Substitutions in a minibinder against a Kocuria DUF3145 protein

The target is a DUF3145 domain-containing protein from Kocuria.

Target sequence: MTTTVLTPDHVLQAAEEALDRARRSYARKLLRLVAAELTRRHPDAVRLDVLGHDGDQEFFVDALRDAAGDYVWGDPGRVVVVRETADDELGGTVTVAARDVRELVGRALDAYAGPLERLLRHDEQSDTYWLDLTAP

Starting binder sequence: PSPEEIFDEYVFVLRYLRHRSKNPARVKEMVSWFKEFHRMYKRGASAEELLRVLERFKERFYYNQ

This is the structural model for those sequences.
């Protein structure tokens, strides 16, 4: 009676699946940061439109919409979500980088590399994607 | 106008047309045209080239519909 030994193929496959899970988790955390900041800035917003195709590496962060489907005014892609700061010589702080919605959405989508429908809602007839801001 | 101003106008026109359209296939086509424009913009196409593409978009979806 012997214990089954995993082959190198099975070990590699398990490692790749673990990496995929970590990438999806990372992407979802970035999208939750985006959603939290957009909701704070625009409490009436429920969705963020993202224009792109599954498998396309160029995405455009478009517009916010409220529950009625109307556009919420503004340029949501330029909303700053994270500020990287450093100390100055007198103990104060300065901003050395700011990461906006467009950058974080792009990073999330690049990191995941899987089917977009697992991260974003999708209207198949119009082939448009959107982030549901109400799912924290 | 600058490439950035042309881009902003394209986005405005696209949002307007998408909001008014009840035909998903038409929306899909408009988005497809915008994706090509967006690639041109990101690669540094001239304002003249971008303006021509914006005007073709308007002719296809705005003036004739």
């Amino acid at each position: 009676m012997t214990t089954t030994v995993l082959t190198p193929d099975h070990v590699l496959q398990a490692a790749e699946e673990a990496l995929d899970r970590a990438r999806r988790s990372y992407a979802r955390k970035l999208l939750r940061l985006v959603a939290a900041e957009l909701t704070r800035r625009h409490p009436d917003a429920v969705r963020l439109d993202v224009l792109g195709h599954d498998g396309d590496q160029e995405f455009f962060v478009d517009a916010l919409r409220d529950a009625a489907g109307d556009y919420v005014w503004g340029d949501p892609g330029r909303v700053v979500v994270v500020r990287e700061t450093a100390d100055d010589e007198l103990g104060g702080t300065v901003t050395v980088a700011a990461r906006d919605v467009r950058e974080l959405v792009g990073r999330a989508l690049d990191a995941y590399a899987g089917p977009l429908e697992r991260l974003l809602r999708h209207d198949e007839q119009s082939d448009t994607y959107w982030l549901d801001l109400t799912a924290p | 106008p600058s490439p950035e101003e042309i881009f902003d106008e394209y986005v405005f026109v696209l949002r307007y047309l998408r909001h008014r359209s009840k035909n998903p296939a038409r929306v899909k086509e408009m988005v497809s045209w915008f994706k090509e424009f967006h690639r041109m913009y990101k690669r540094g196409a001239s304002a003249e080239e971008l303006l021509r593409v914006l005007e073709r978009f308007k002719e296809r979806f705005y003036y004739n519909q």

All structures and binding outcomes here come from computed models of the complex, not from measurements.

The first candidate changes binder Val11 to Ala and Lys42 to Met. Its predicted bond with the target is far stronger than the starting design's. Ala11 still rests against target Phe60, while Met42 lies against target Glu58, which the lysine only grazed. The binder shifts, bringing its Phe12 onto target Trp73 and rearranging the contacts of its Arg15. A smaller residue at position 11 may permit this shift, but neither substitution is tested alone. This becomes the current lead.

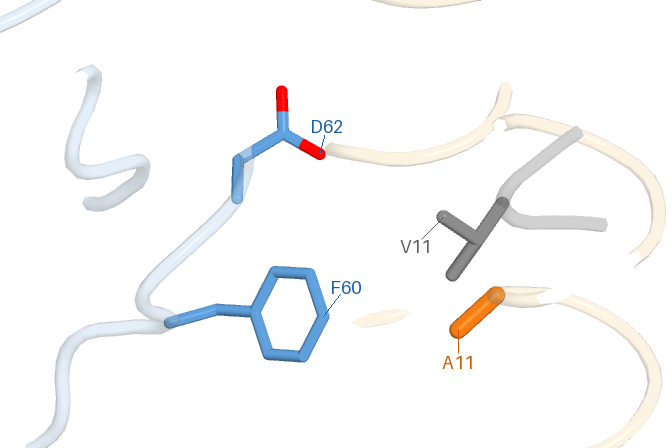
Val11 to Ala near target Phe60 and Asp62, with the old side chain gray, the new one orange and target residues blue. Each close-up shows one of several predicted models, with close polar atoms joined by dashes; the description keeps to bonds found in a majority of the models.

With Leu14 to Phe and His38 to Phe, the binder's modelled hold on the target tightens. Leu14 only brushed target Asp62, whereas Phe14 meets target Leu51. Phe38 keeps the histidine's contacts with target Phe59 and Phe60 and adds Glu58. Binder Arg15 also regains a salt bridge to target Asp62. The two nonpolar rings plausibly suit this largely hydrophobic patch, and both are carried forward.

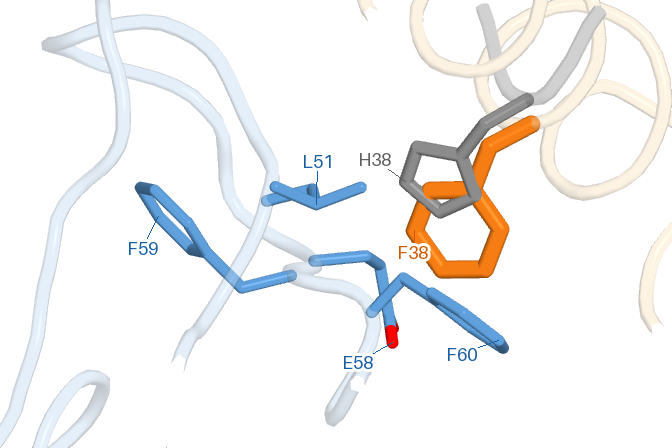
His38 to Phe beside target Leu51, Glu58, Phe59 and Phe60.

The candidate with His19 to Gln and Phe38 to His is expected to lose much of the current lead's affinity. His19 lay against target Tyr71 and Trp73, and Phe38 against target Glu58 through Phe60. The variant cannot be placed reliably, so its contacts are unknown and either substitution could be responsible.

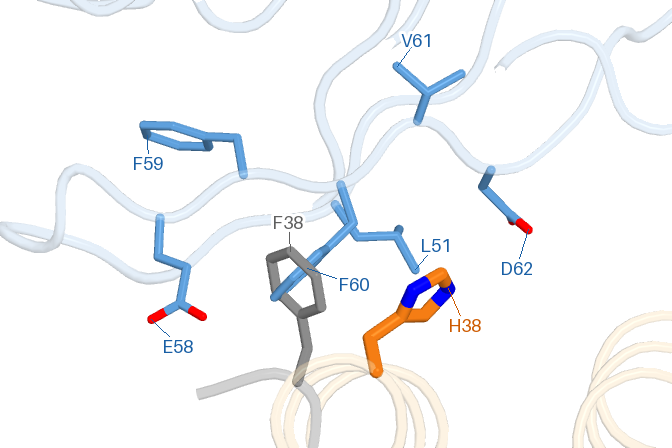
Phe38 to His with target Leu51 and Glu58 through Asp62.

Changing Lys35 to Glu and Met42 to Asn gives a candidate predicted to bind far worse. Lys35 formed hydrogen bonds to the target backbone at Gly52 and Asp127, plus a salt bridge with Asp127, while Met42 touched target Glu58. No dependable arrangement emerges. Glutamate might be repelled by that aspartate, though losing the methionine may also matter.

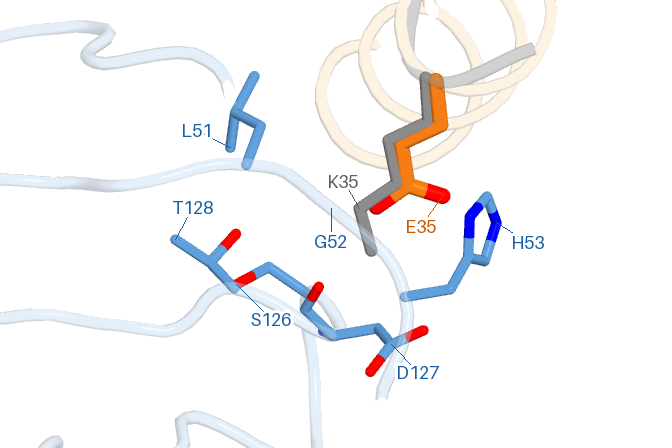
Lys35 to Glu, overlaid on the current lead's pose, near target Gly52, His53 and Asp127.

The computed effect of His19 to Leu with Val31 to Phe is that binding gets much weaker. Besides removing the histidine from target Tyr71 and Trp73, this puts a large ring where valine lightly touched target Leu51, Ser126 and Thr128. Crowding is possible, but the binder's placement is too uncertain to tell.

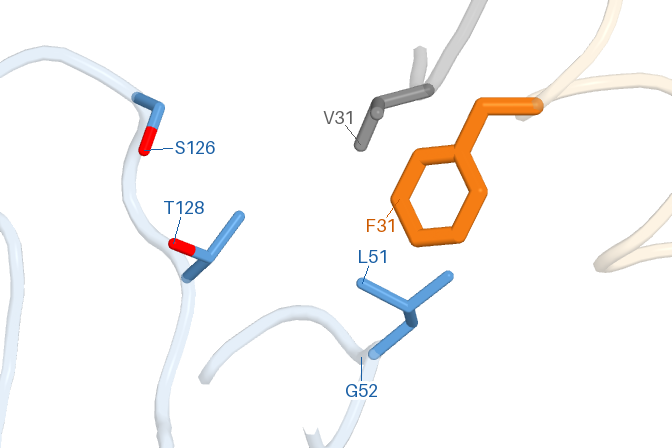
Val31 to Phe among target Leu51, Gly52, Ser126 and Thr128.

In the Arg18 to Val candidate, the predicted bond with the target is far weaker than in the current lead. Arg18 paired its charge with target Asp62 and leaned on target Tyr71. Short, uncharged valine lacks both the charge and the reach, which probably explains why this single substitution leaves no convincing docked position.

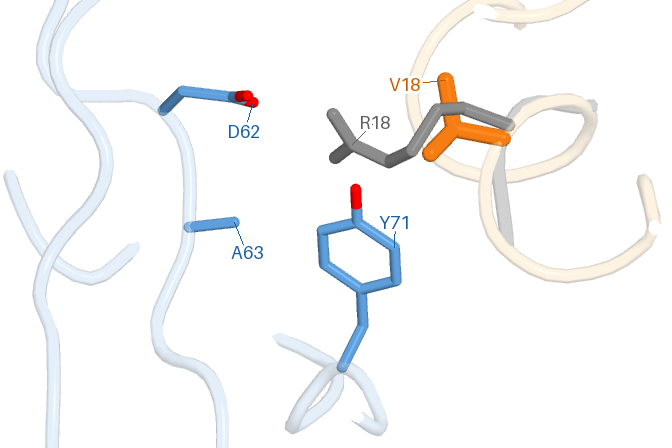
Arg18 to Val, overlaid on the current lead's pose, near target Asp62, Ala63 and Tyr71.

With His19 to Asp, the modelled hold loosens greatly. In place of the histidine's packing against target Tyr71 and Trp73, aspartate makes a salt bridge to target Arg65 and a hydrogen bond to Tyr71, with the binder sitting differently. Attractive new contacts need not improve the interface as a whole.

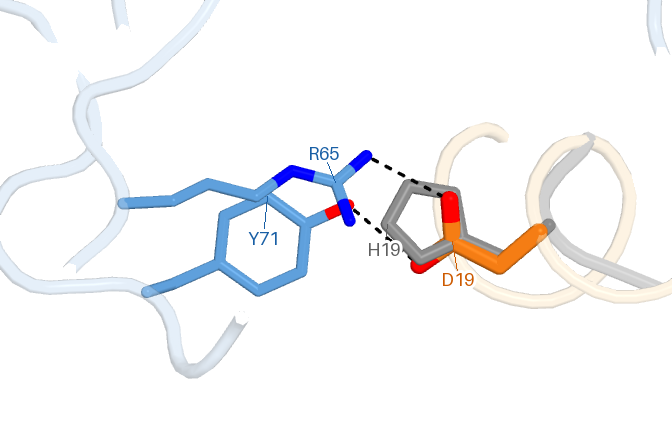
His19 to Asp near target Arg65 and Tyr71, with the earlier binder overlaid on the new pose.

The candidate with Arg18 to Lys and Lys35 to Asn is expected to lose a great deal of affinity. Both original residues formed salt bridges, to target Asp62 and Asp127 respectively, and the variant has no trustworthy placement. Lysine keeps the charge at position 18 with less reach, while asparagine removes it at 35. Their effects cannot be separated.

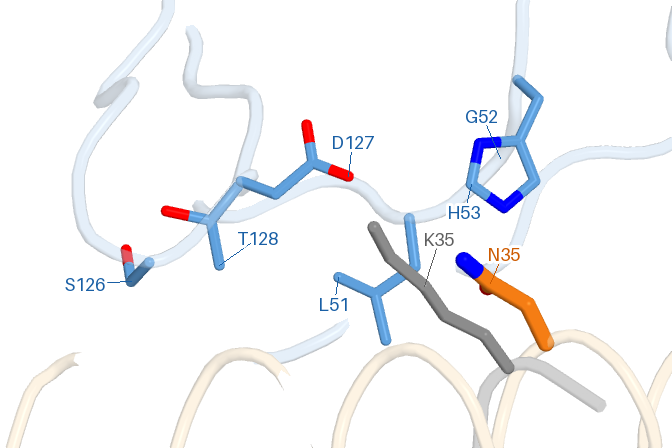
Lys35 to Asn near target Gly52, His53 and Asp127.

With Asp8 to Glu and Arg39 to Ile, the design is predicted to bind about as well. Position 8 goes from grazing target Arg78 to having no consistent partner. Ile39 only skims target His53, giving up the arginine's hydrogen bond there and its salt bridge to target Asp56. Those polar contacts may be worth little, perhaps because water competes for them. The current lead stays.

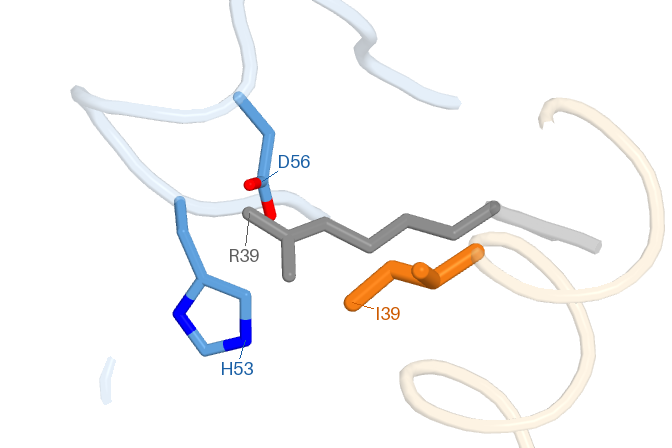
Arg39 to Ile beside target His53 and Asp56.

The expected effect of Arg15 to Lys is that binding gets weaker. Arginine touched target Phe60, Trp73 and Asp75, hydrogen-bonded to the backbone of Val61 and Asp62, and formed salt bridges with Asp62 and Asp75. Lysine retains only the Phe60 contact and the Asp62 backbone bond. Charge alone seems insufficient here, since arginine's broad guanidinium group can engage several partners at once.

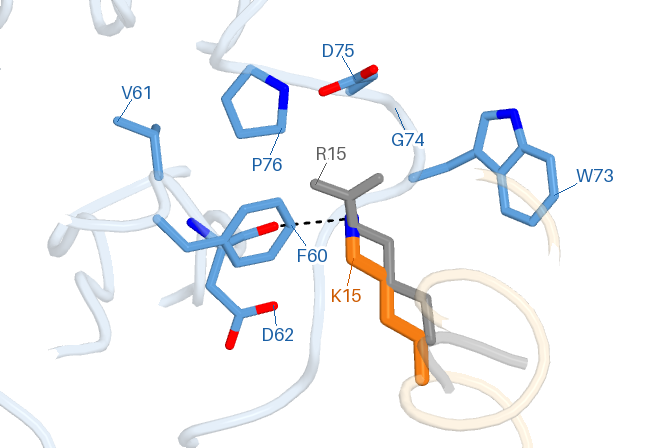
Arg15 to Lys among target Phe60, Val61, Asp62, Trp73 and Asp75.

In the His19 to Asn candidate, the computed bond with the target is stronger than in the current lead. Asn19 stays against target Tyr71 but leaves target Trp73, which binder Tyr16 now meets. A compact, neutral amide may fit beside the tyrosine while leaving room around the tryptophan. This candidate becomes the current lead.

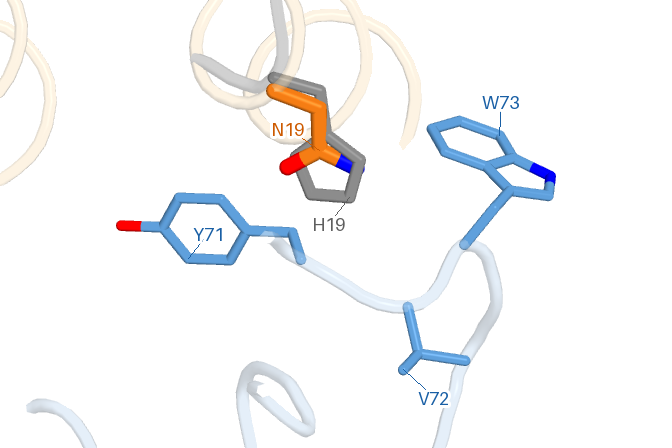
His19 to Asn beside target Tyr71, Val72 and Trp73.

With Asn19 to Ser, the predicted hold loosens. Position 19 loses target Tyr71 and finds no other lasting contact, presumably because serine is too short. Binder Phe34 gains a contact with target Leu51, but this does not make up the difference.

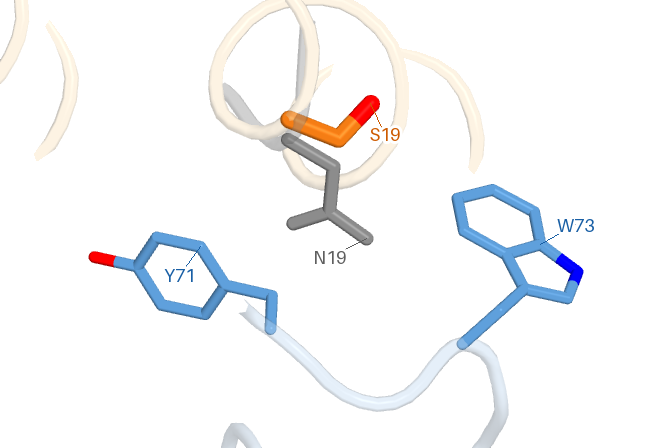
Asn19 to Ser near target Tyr71 and Trp73.

The candidate with Val27 to Met and Lys35 to Asn is expected to lose affinity sharply. Val27 scarcely reached target Tyr71, whereas Lys35 engaged target Gly52, His53 and Asp127. The new contacts cannot be modelled reliably. Losing the lysine is the likelier cause, although the larger methionine could contribute.

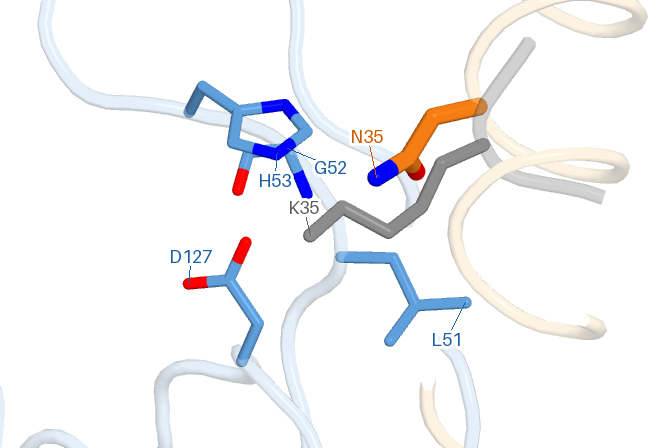
Lys35 to Asn with target Leu51, Gly52, His53 and Asp127.

Changing Asn19 to Leu and Lys28 to His gives a candidate predicted to bind far worse. Leu19 still touches target Tyr71, but binder Tyr16 leaves target Trp73. His28 lies along target Gln125, Ser126 and Asp127 without the lysine's hydrogen bond to the Gln125 backbone. These losses may contribute, though they do not clearly explain so large a drop.

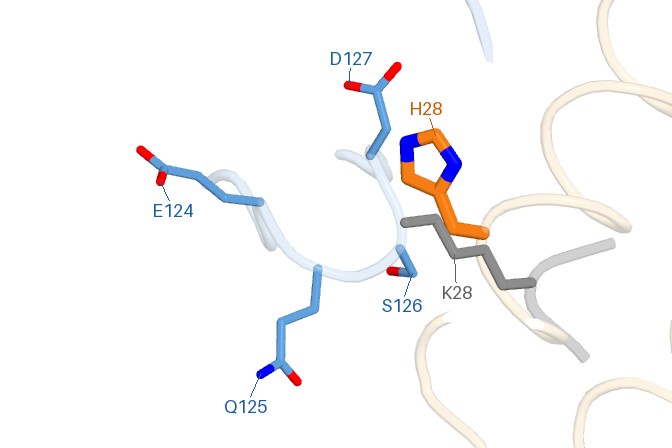
Lys28 to His beside target Glu124 through Asp127.

The modelled effect of Asn19 to Leu with Phe34 to Met is that binding gets weaker. Leu19 keeps target Tyr71 and adds Trp73, while Met34 keeps target Phe60 and adds Leu51. Contacts are gained, so they do not account for this result.

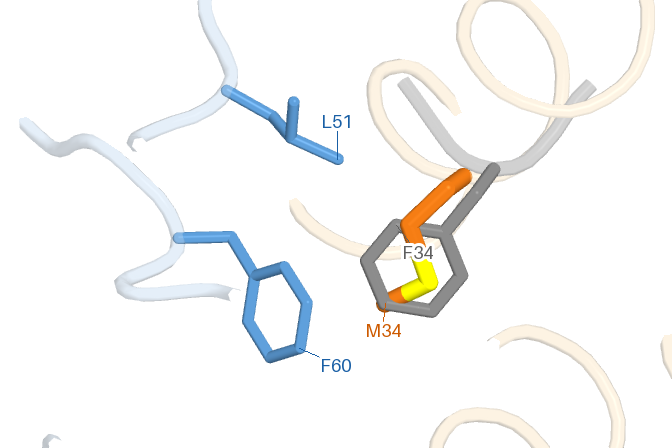
Phe34 to Met near target Leu51 and Phe60.

In the candidate with Phe7 to Ile and Arg18 to Met, the predicted bond is far weaker than in the current lead. Phe7 rested on target Phe60, and Arg18 engaged target Asp62 and Tyr71. No reliable complex emerges. As with valine at position 18, the missing salt bridge is a plausible cause, but the lost ring may also count.

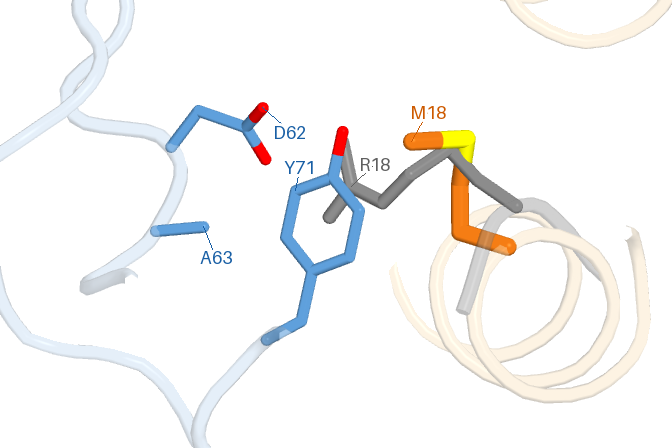
Arg18 to Met, overlaid on the current lead's pose, near target Asp62, Ala63 and Tyr71.

The best design overall carries Val11 to Ala, Leu14 to Phe, His19 to Asn, His38 to Phe and Lys42 to Met. It is predicted to bind far better than the start, with a confidently modelled interface.

Final binder sequence: PSPEEIFDEYAFVFRYLRNRSKNPARVKEMVSWFKEFFRMYMRGASAEELLRVLERFKERFYYNQ

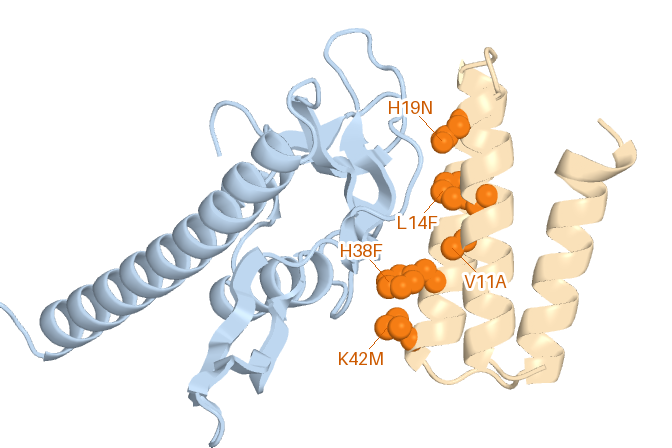
The final complex, with the target pale blue, the binder pale orange and the substituted side chains as orange spheres.

Against this target, the predictions favor nonpolar cover for target Leu51, Phe59 and Phe60, supplied by binder Phe7, Phe14, Val31, Phe34 and Phe38. They also favor a small Ala11 together with Met42, although these, like Phe14 and Phe38, are supported only as a pair. Around target Tyr71 and Trp73, they favor asparagine at binder position 19, with binder Phe12 and Tyr16 against the tryptophan.

The target's acidic groups call for well-placed positive side chains: arginine at binder positions 15 and 18 for target Asp62, with Arg15 also reaching target Asp75, and probably binder Lys35 for target Asp127, though that lysine is never replaced alone. Binder Arg39 appears more dispensable.

The predictions argue against shortening or neutralizing binder Arg15, Arg18 and Lys35, and against aspartate or serine at position 19. Leucine there also fares poorly, always alongside another substitution. Extra contacts alone are no assurance of better predicted binding.